Changes to a nanobody against a MIP18 family-like protein

The target is a MIP18 family-like domain-containing protein from Campylobacterota.

Target sequence: MSKDPREVTPEESEKRLIEELQKIYDPEIPVDIYNLGLIYDVKCEKDPVSKLNKCKVVMTLTSATCSMSEVLVDLVRTIPSRIEDHSIEEVDVELVFDPPWDQSKMSDEAKLQLGLL

Starting nanobody, numbered sequentially along its chain: QLQLVESGGGLVQAGGSLRLSCTASGSANWMGWFRQGPGKEREFVAVIIVKNGITYYVDSVKGRFTISRDNAKNTLYLQMNSLKSEDTAVYYCAAWVGSGGSWTEYWGKGTRVTVSS

This is the structural model for those sequences.
Amino acid sequence: MSKDPREVTPEESEKRLIEELQKIYDPEIPVDIYNLGLIYDVKCEKDPVSKLNKCKVVMTLTSATCSMSEVLVDLVRTIPSRIEDHSIEEVDVELVFDPPWDQSKMSDEAKLQLGLL
Amino acid sequence: QLQLVESGGGLVQAGGSLRLSCTASGSANWMGWFRQGPGKEREFVAVIIVKNGITYYVDSVKGRFTISRDNAKNTLYLQMNSLKSEDTAVYYCAAWVGSGGSWTEYWGKGTRVTVSS
């Protein structure tokens, strides 16, 4: 049977959240936002009352002026509603622009896929 | 140049349903629907990430509208159920295409939806 969601550790939720972030693709560059380097931090903590995990994602954007940026942030914030295990109660998103994103933040695999190496 | 052609608009009674279609001449990273009501600014309705089918909706249509895509036909759909007079608008298909490290936004000409009481 399915694992009790309250037994999922914060580290397991961080790993799951990174997997879900890899499913969200940038509207400008055909690479997921995790491999693109837009995710600066992922941290989960077990909530002492619910025993479920609450997570925070610190992320940036390739451009602060993109009209789709608010939708992209909301796609990250709503990850818990799209996964079935229910162990992640909340994802809070902190949008930052310091340090600014540049191509050096992409994973080596993303750079190879785009022909930048 | 990506071309987007909408169809399926029309007159429908409140509580009714309508399905919009948008045929694209090529691939996009994201596709979506926006609408512009009489005397109003264009507003976001729904978006789909083409590669994996992840969707997002404005709150006012959540549970009533469903965005979907037929990958083989390059056709985007908006199933609109439980229509209200507030849904009266010109509906625009939009697509975002990444190339060379930037994105380009494409719009259709729109299809009119009128919801009568």
């Amino acid at each position: 049977m399915s694992k009790d969601p309250r037994e999922v550790t914060p580290e397991e939720s961080e790993k799951r959240l990174i997997e879900e972030l890899q499913k969200i693709y940038d509207p400008e560059i055909p690479v997921d936002i995790y491999n693109l380097g837009l995710i600066y931090d992922v941290k989960c903590e077990k909530d002492p009352v619910s025993k479920l995990n609450k997570c925070k994602v610190v992320m940036t954007l390739t451009s602060a002026t993109c009209s789709m940026s608010e939708v992209l942030v909301d796609l990250v914030r709503t990850i818990p509603s799209r996964i079935e295990d229910h162990s992640i109660e909340e994802v809070d998103v902190e949008l930052v622009f310091d340090p600014p994103w540049d191509q050096s933040k992409m994973s080596d695999e993303a750079k190879l896929q785009l022909g930048l190496l | 140049q990506l071309q987007l052609v909408e169809s399926g608009g029309g007159l429908v009674q409140a509580g009714g349903s309508l399905r919009l279609s948008c045929t694209a001449s090529g691939s996009a990273n994201w596709m979506g629907w926006f609408r512009q009501g009489p005397g109003k600014e264009r507003e976001f309705v729904a978006v789909i990430i083409v590669k994996n089918g992840i969707t997002y909706y404005v709150d006012s249509v959540k549970g009533r509208f469903t965005i979907s895509r037929d990958n083989a036909k390059n056709t985007l759909y908006l199933q609109m159920n439980s229509l209200k007079s507030e849904d009266t608008a010109v509906y625009y298909c939009a697509a975002w295409v990444g190339s060379g490290g930037s994105w380009t936004e494409y719009w259709g000409k729109g299809t009119r939806v009128t919801v009568s009481s």

Every structure and binding outcome here is a computed prediction, with no measurement behind it.

1. The mutant p.Val97Lys + p.Gly98Tyr is predicted to bind more weakly than the starting nanobody, which remains the running best. Binder Val97 originally just grazes target Pro27, and binder Gly98 grazes target Glu28. The mutant cannot be placed reliably on the target, so contacts do not show which change is responsible.

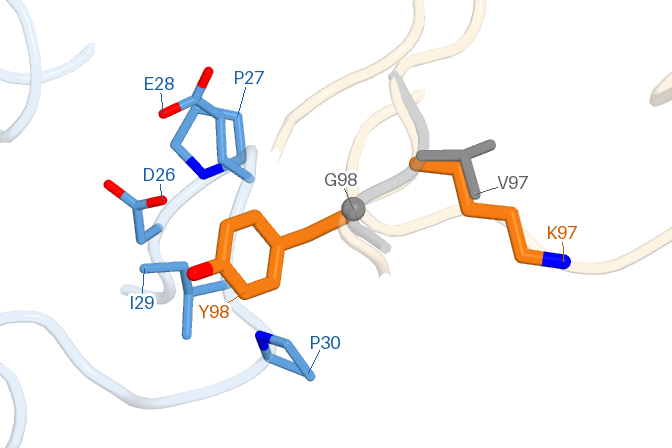
The changes p.Val97Lys + p.Gly98Tyr are overlaid on the earlier pose, with old side chains gray, new ones orange and target Asp26 to Pro30 blue. Throughout, dashed lines are the polar contacts of just the one model drawn; the discussion ignores those that don't recur across predictions.

2. Made alone, p.Gly98Phe is predicted to impair binding and is dropped. No dependable pose emerges. Glycine has no side chain and permits unusual backbone angles, so a ring may crowd target Glu28 or distort the binder loop.

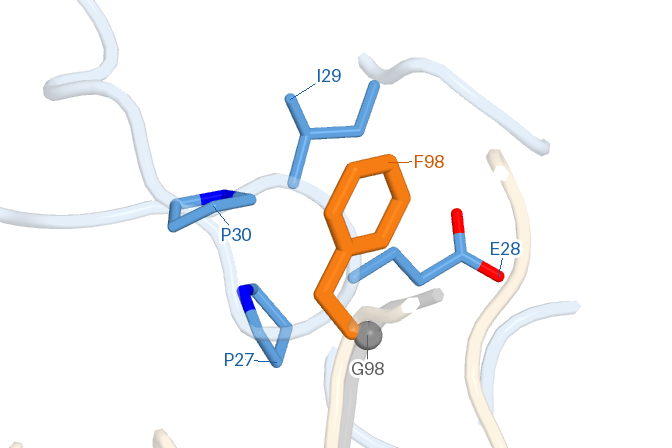
The change p.Gly98Phe is overlaid on the earlier pose beside target Pro27 to Pro30.

3. With p.Asn52Asp + p.Val97Lys, predicted binding is weaker, and the starting design stays. Binder Asn52 hydrogen-bonds to the backbone of target Lys23 and rests against target Tyr25. Aspartate lacks the amide hydrogen donor and may lose that bond, but the mutant's placement is uncertain.

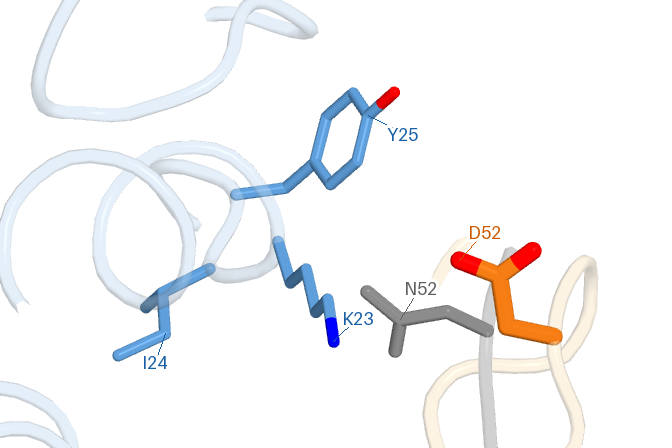
The change p.Asn52Asp appears with target Lys23, Ile24 and Tyr25.

4. Combining p.Asn52Asp + p.Ser99Glu weakens predicted binding, and neither change is kept. Besides risking the same backbone bond, the mutant puts a negative charge where binder Ser99 brushes target Glu28. Repulsion is plausible, though there is no trustworthy pose to support it.

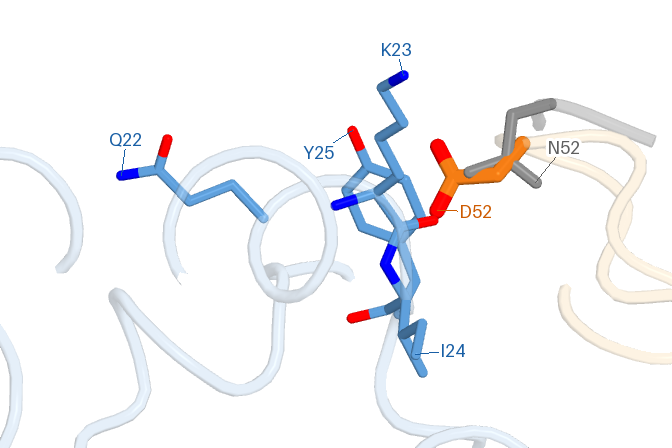
The change p.Asn52Asp is overlaid on the earlier pose beside target Gln22 to Tyr25.

5. The pair p.Ser99Val + p.Gly101Gln is predicted to improve binding and becomes the running best. Binder position 101, previously without a lasting contact, now lies against target Gln103 and hydrogen-bonds to it, while binder Val99 gives up serine's faint touch on target Glu28. Binder Asn29 also gains a hydrogen bond to the backbone of target Pro27. These bonds may explain the gain, but neither change is tested alone.

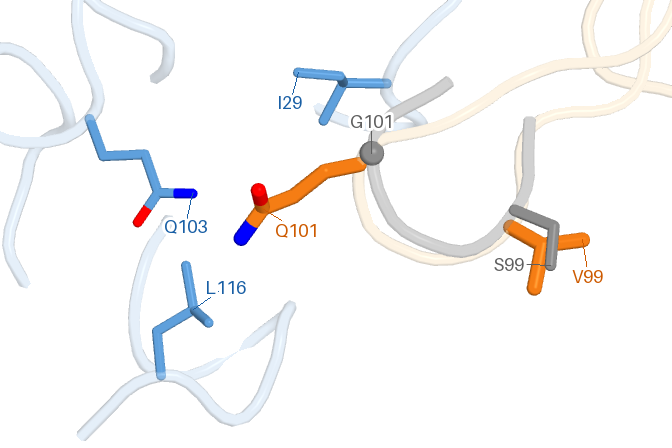
The changes p.Ser99Val + p.Gly101Gln appear with target Ile29, Gln103 and Leu116.

6. For p.Thr55Ile + p.Tyr56Trp, predicted binding is far weaker, and the mutant is discarded. Binder Thr55 hardly reaches target Leu75, whereas binder Tyr56 lies on the target helix at Val71, Asp74 and Leu75 and hydrogen-bonds to Asp74. Tryptophan is bulkier and lacks the hydroxyl, so it may fit poorly. Without a reliable pose, an effect of the isoleucine remains possible too.

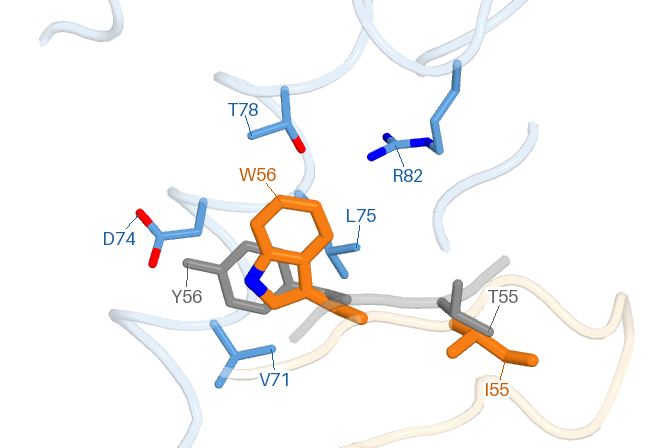
The changes p.Thr55Ile + p.Tyr56Trp appear with target Val71, Asp74, Leu75, Thr78 and Arg82.

7. The mutant p.Gln101Arg + p.Trp103Gly shows stronger predicted binding, and both changes carry forward. Binder Gln101's hydrogen bond and packing with target Gln103 give way to glancing arginine contacts with target Ile29 and Gln103. Binder Trp103's bond and packing with target Glu28 likewise shrink to a light touch. The contacts do not explain the improvement.

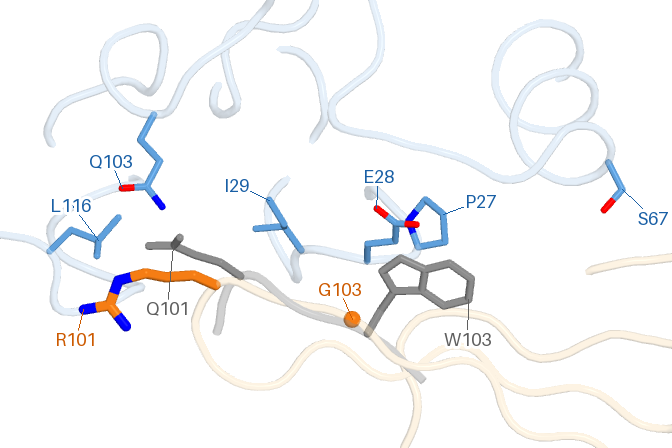
The changes p.Gln101Arg + p.Trp103Gly appear with target residues including Glu28, Ile29 and Gln103.

8. The single change p.Ile54Val is predicted to impair binding greatly, so isoleucine stays. Binder Ile54 sits against target Lys23 and Arg82, both in helices, while valine keeps only Arg82. These charged residues have hydrocarbon stems, and isoleucine's extra carbon apparently supplies the reach to pack against both.

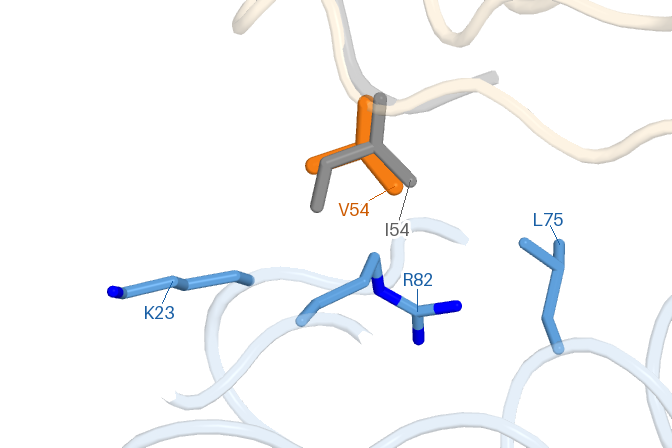
The change p.Ile54Val appears with target Lys23, Leu75 and Arg82.

9. With p.Tyr56His + p.Gly98Ile, predicted binding is weaker, and the running best stands. Binder His56 still meets target Asp74 and Leu75 but loses tyrosine's hydrogen bond to Asp74 and its contact with Thr78. Binder Ile98 presses on target Glu28 and Pro30, which glycine only skims, and binder Arg101 gains a bond to the backbone of target Leu114. The helix losses may outweigh these additions, or replacing glycine may carry its own cost.

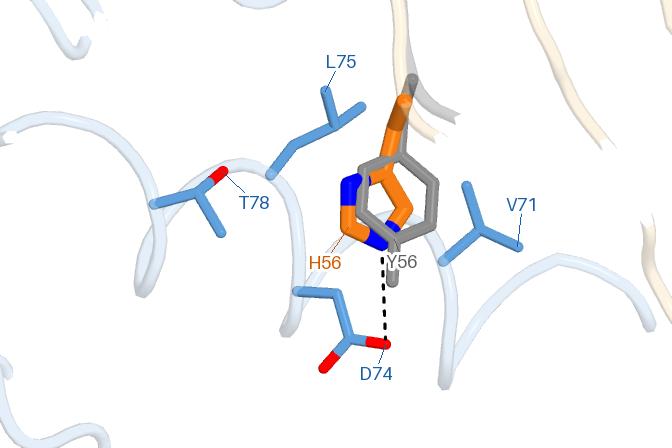
The change p.Tyr56His appears with target Val71, Asp74, Leu75 and Thr78.

10. Together, p.Asn29Leu + p.Trp30Phe are predicted to impair binding severely and are rejected. Binder Leu29 retains packing against target Pro27 and Pro30 but cannot form asparagine's bond to the Pro27 backbone. Binder Phe30 contacts target Tyr25, Pro27, Met68 and Leu75, yet lacks tryptophan's bond to the Tyr25 backbone and its reach to Val71 and Leu72. Binder Ile49 also parts from target Ile24 and Tyr25. Nonpolar contact seems a poor substitute for hydrogen bonds to this loop.

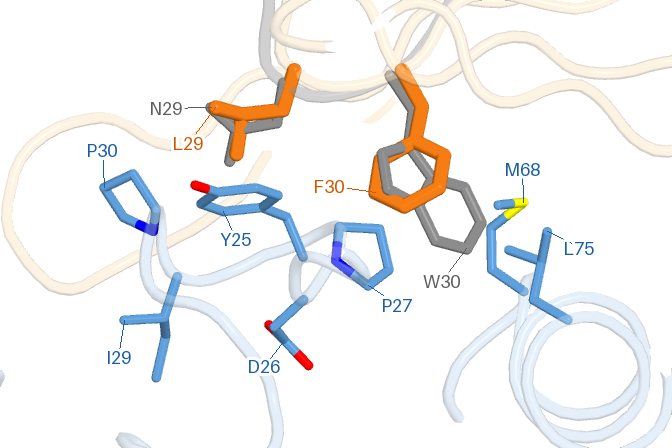
The changes p.Asn29Leu + p.Trp30Phe appear with target residues including Tyr25, Pro27, Met68 and Leu75.

11. The mutant p.Ile49Pro + p.Arg101Met has far weaker predicted binding and is set aside. Binder Met101 settles against target Ile29, but binder Pro49 loses isoleucine's hold on target Ile24 and Tyr25. Also gone are binder Asn29's backbone bond to target Pro27, binder Trp30's contact with target Val71 and binder Ile54's with target Arg82. Such scattered losses could reflect proline distorting the binder backbone.

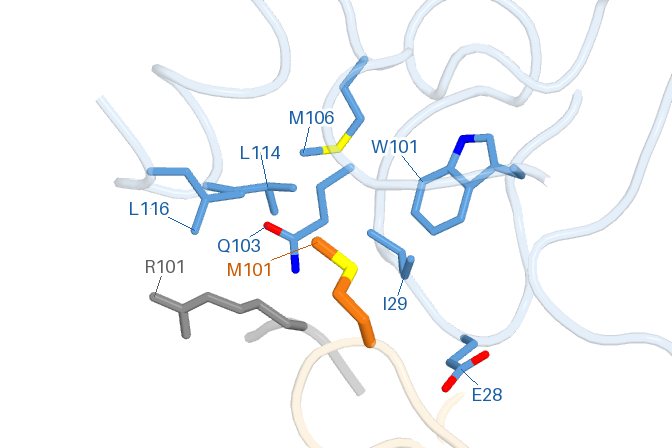
The change p.Arg101Met appears with target residues including Ile29, Gln103 and Leu114.

12. For p.Ile54Ala + p.Gly98Tyr, predicted binding falls sharply, and neither change survives. No reliable pose is available. Alanine is probably too short to span target Lys23 and Arg82, and tyrosine adds bulk where glycine skims target Pro27, Glu28 and Pro30. Both readings agree with the single changes in mutants 8 and 2.

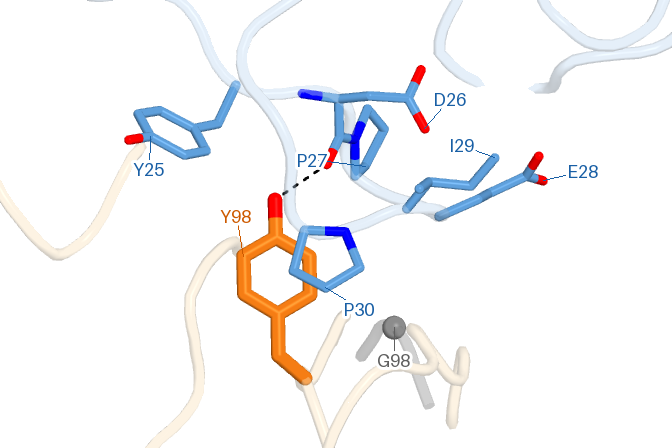
The change p.Gly98Tyr appears with target Tyr25 to Pro30.

13. On its own, p.Asn29Gly makes predicted binding much weaker, so asparagine is retained. Glycine loses the hydrogen bond to the target Pro27 backbone and the packing against target Pro27 and Pro30. Binder Trp30 gains contact with target Tyr25, apparently too little to replace a small polar side chain that both fits the loop and bonds to it.

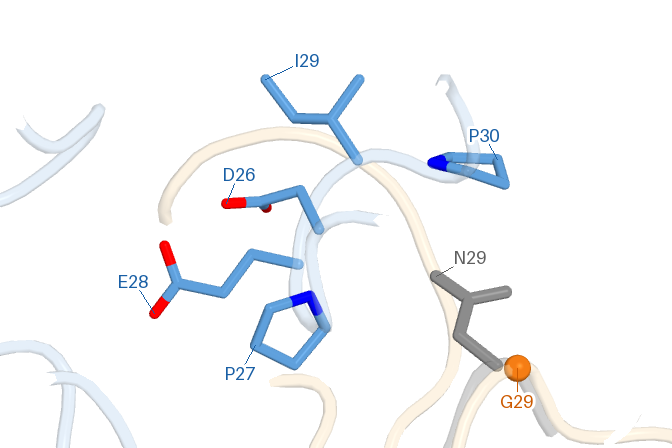
The change p.Asn29Gly appears with target Asp26 to Pro30.

14. The pair p.Lys51Asp + p.Tyr56Phe is predicted to impair binding greatly and is not adopted. Binder Phe56 preserves packing with target Asp74, Leu75 and Thr78 but has no hydroxyl to bond to Asp74. Binder Asp51 scarcely reaches target Tyr25, on which lysine rests. Binder Ile49 also loses that tyrosine, and binder Asn29 loses its bond to target Pro27. New packing of binder Trp30 against target Tyr25 and a backbone hydrogen bond between binder Gly103 and target Glu28 evidently do not compensate.

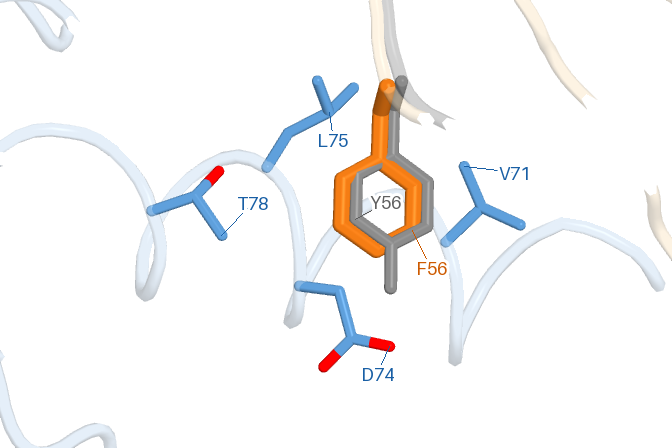
The change p.Tyr56Phe appears with target Val71, Asp74, Leu75 and Thr78.

15. With p.Arg101Gly + p.Glu105Lys, predicted binding is far weaker, leaving the running best unchanged. Binder Arg101 only brushes target Ile29 and Gln103, and binder Glu105 has no persistent target contact. The mutant's pose is unresolved, and these sparse contacts do not account for the loss.

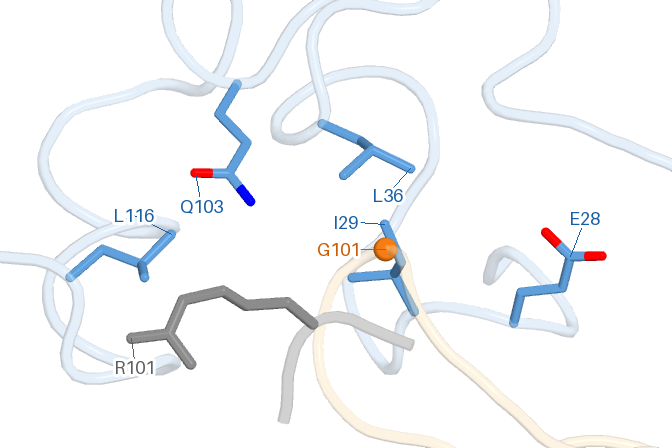
The change p.Arg101Gly is overlaid on the earlier pose near target residues including Ile29 and Gln103.

16. Combining p.Lys51Met + p.Trp96Ile greatly weakens predicted binding, and both are dropped. Binder Lys51 lies against target Tyr25, while binder Trp96 covers target Pro27 and Met68. Isoleucine may be too small to bridge those loop residues, but the mutant has no dependable pose, and losing lysine could also matter.

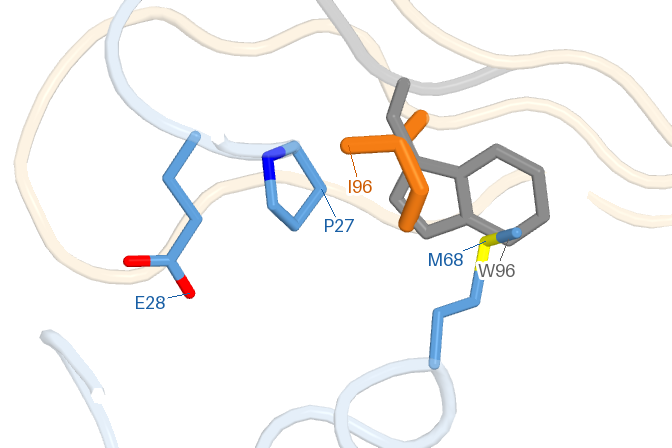
The change p.Trp96Ile appears with target Pro27, Glu28 and Met68.

17. The mutant p.Trp30Phe + p.Asn52Ser is predicted to bind far more weakly and is discarded. Binder Trp30 and Asn52 hydrogen-bond to the backbones of target Tyr25 and Lys23, respectively. Phenylalanine has no side-chain donor and serine may fall short, although the mutant cannot be positioned well enough to check.

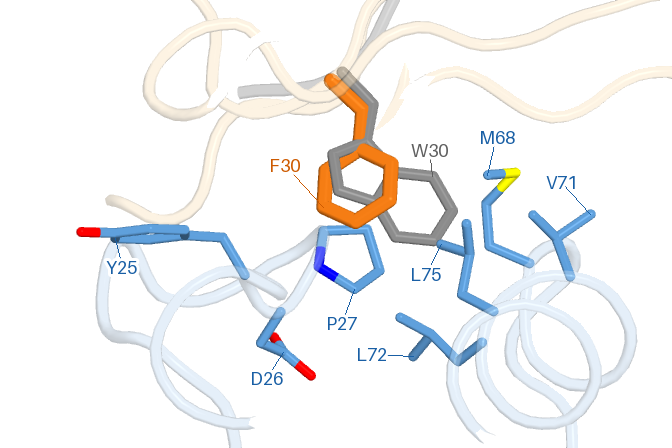
The change p.Trp30Phe appears with target residues including Tyr25, Pro27, Met68 and Leu75.

18. Made alone, p.Val97Lys is predicted to improve binding and joins the running best. Binder Lys97, like valine, only grazes target Pro27, so contacts offer no explanation. Longer-range attraction to the acidic target is one possibility. The losses in mutants 1 and 3 may therefore stem from the accompanying changes or the earlier loop sequence.

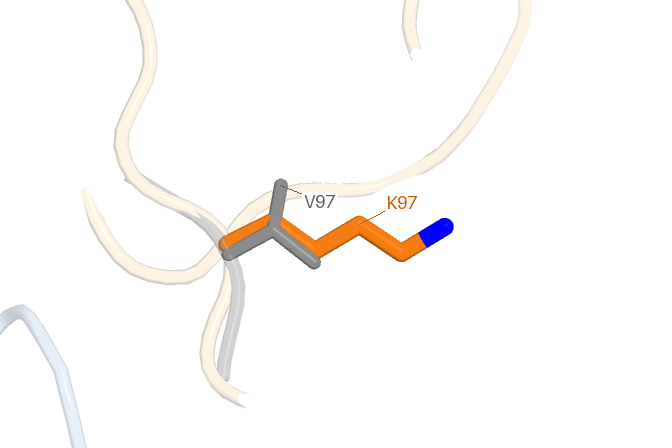
The change p.Val97Lys is shown with no target residue near enough to draw.

The overall best is mutant 18, which differs from the start by p.Val97Lys + p.Ser99Val + p.Gly101Arg + p.Trp103Gly. Its predicted binding is far stronger than that of the starting nanobody, and its interface is modelled with confidence.

Final sequence: QLQLVESGGGLVQAGGSLRLSCTASGSANWMGWFRQGPGKEREFVAVIIVKNGITYYVDSVKGRFTISRDNAKNTLYLQMNSLKSEDTAVYYCAAWKGVGRSGTEYWGKGTRVTVSS

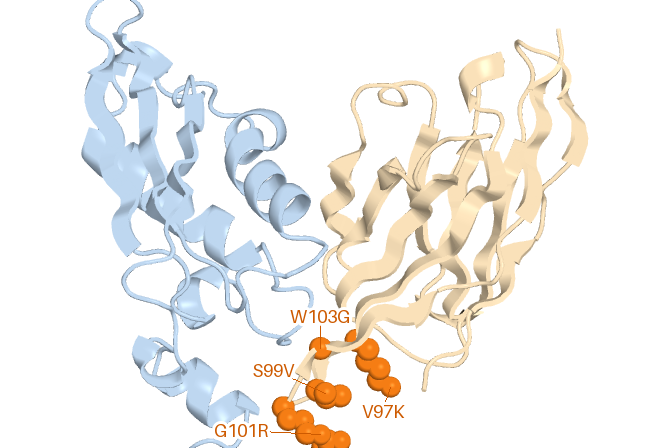
The final complex shows the target in pale blue, the binder in pale orange and side chains differing from the start as orange spheres.

Against this target, the predictions favor a binder that hydrogen-bonds to the backbone between target Lys23 and Pro27 while covering the neighboring nonpolar surface. Binder Asn29 and Asn52 supply small amides for those bonds. Binder Trp30 does both jobs, bonding to target Tyr25 and spreading over target Pro27, Met68, Val71, Leu72 and Leu75. Binder Trp96 adds a broad ring over target Pro27 and Met68, supported by the untested binder Phe34 and Phe44 on target Met68 and Val71.

Around this core, the models favor binder Ile49 and the long chain of Lys51 against target Tyr25, the full reach of binder Ile54 between target Lys23 and Arg82, and a hydroxyl-bearing ring at binder position 56 for target Asp74. Among these contact residues, only Asn29 and Ile54 are tested by single changes, so the other preferences are less certain.

All the predicted gains arise in the binder loop from 97 to 103, where lysine suits position 97 in the final background and Val99, Arg101 and Gly103 arrive through paired changes. The predictions argue against adding bulk at binder Gly98, shortening the core side chains or removing their hydrogen-bond donors, even when new contacts appear elsewhere.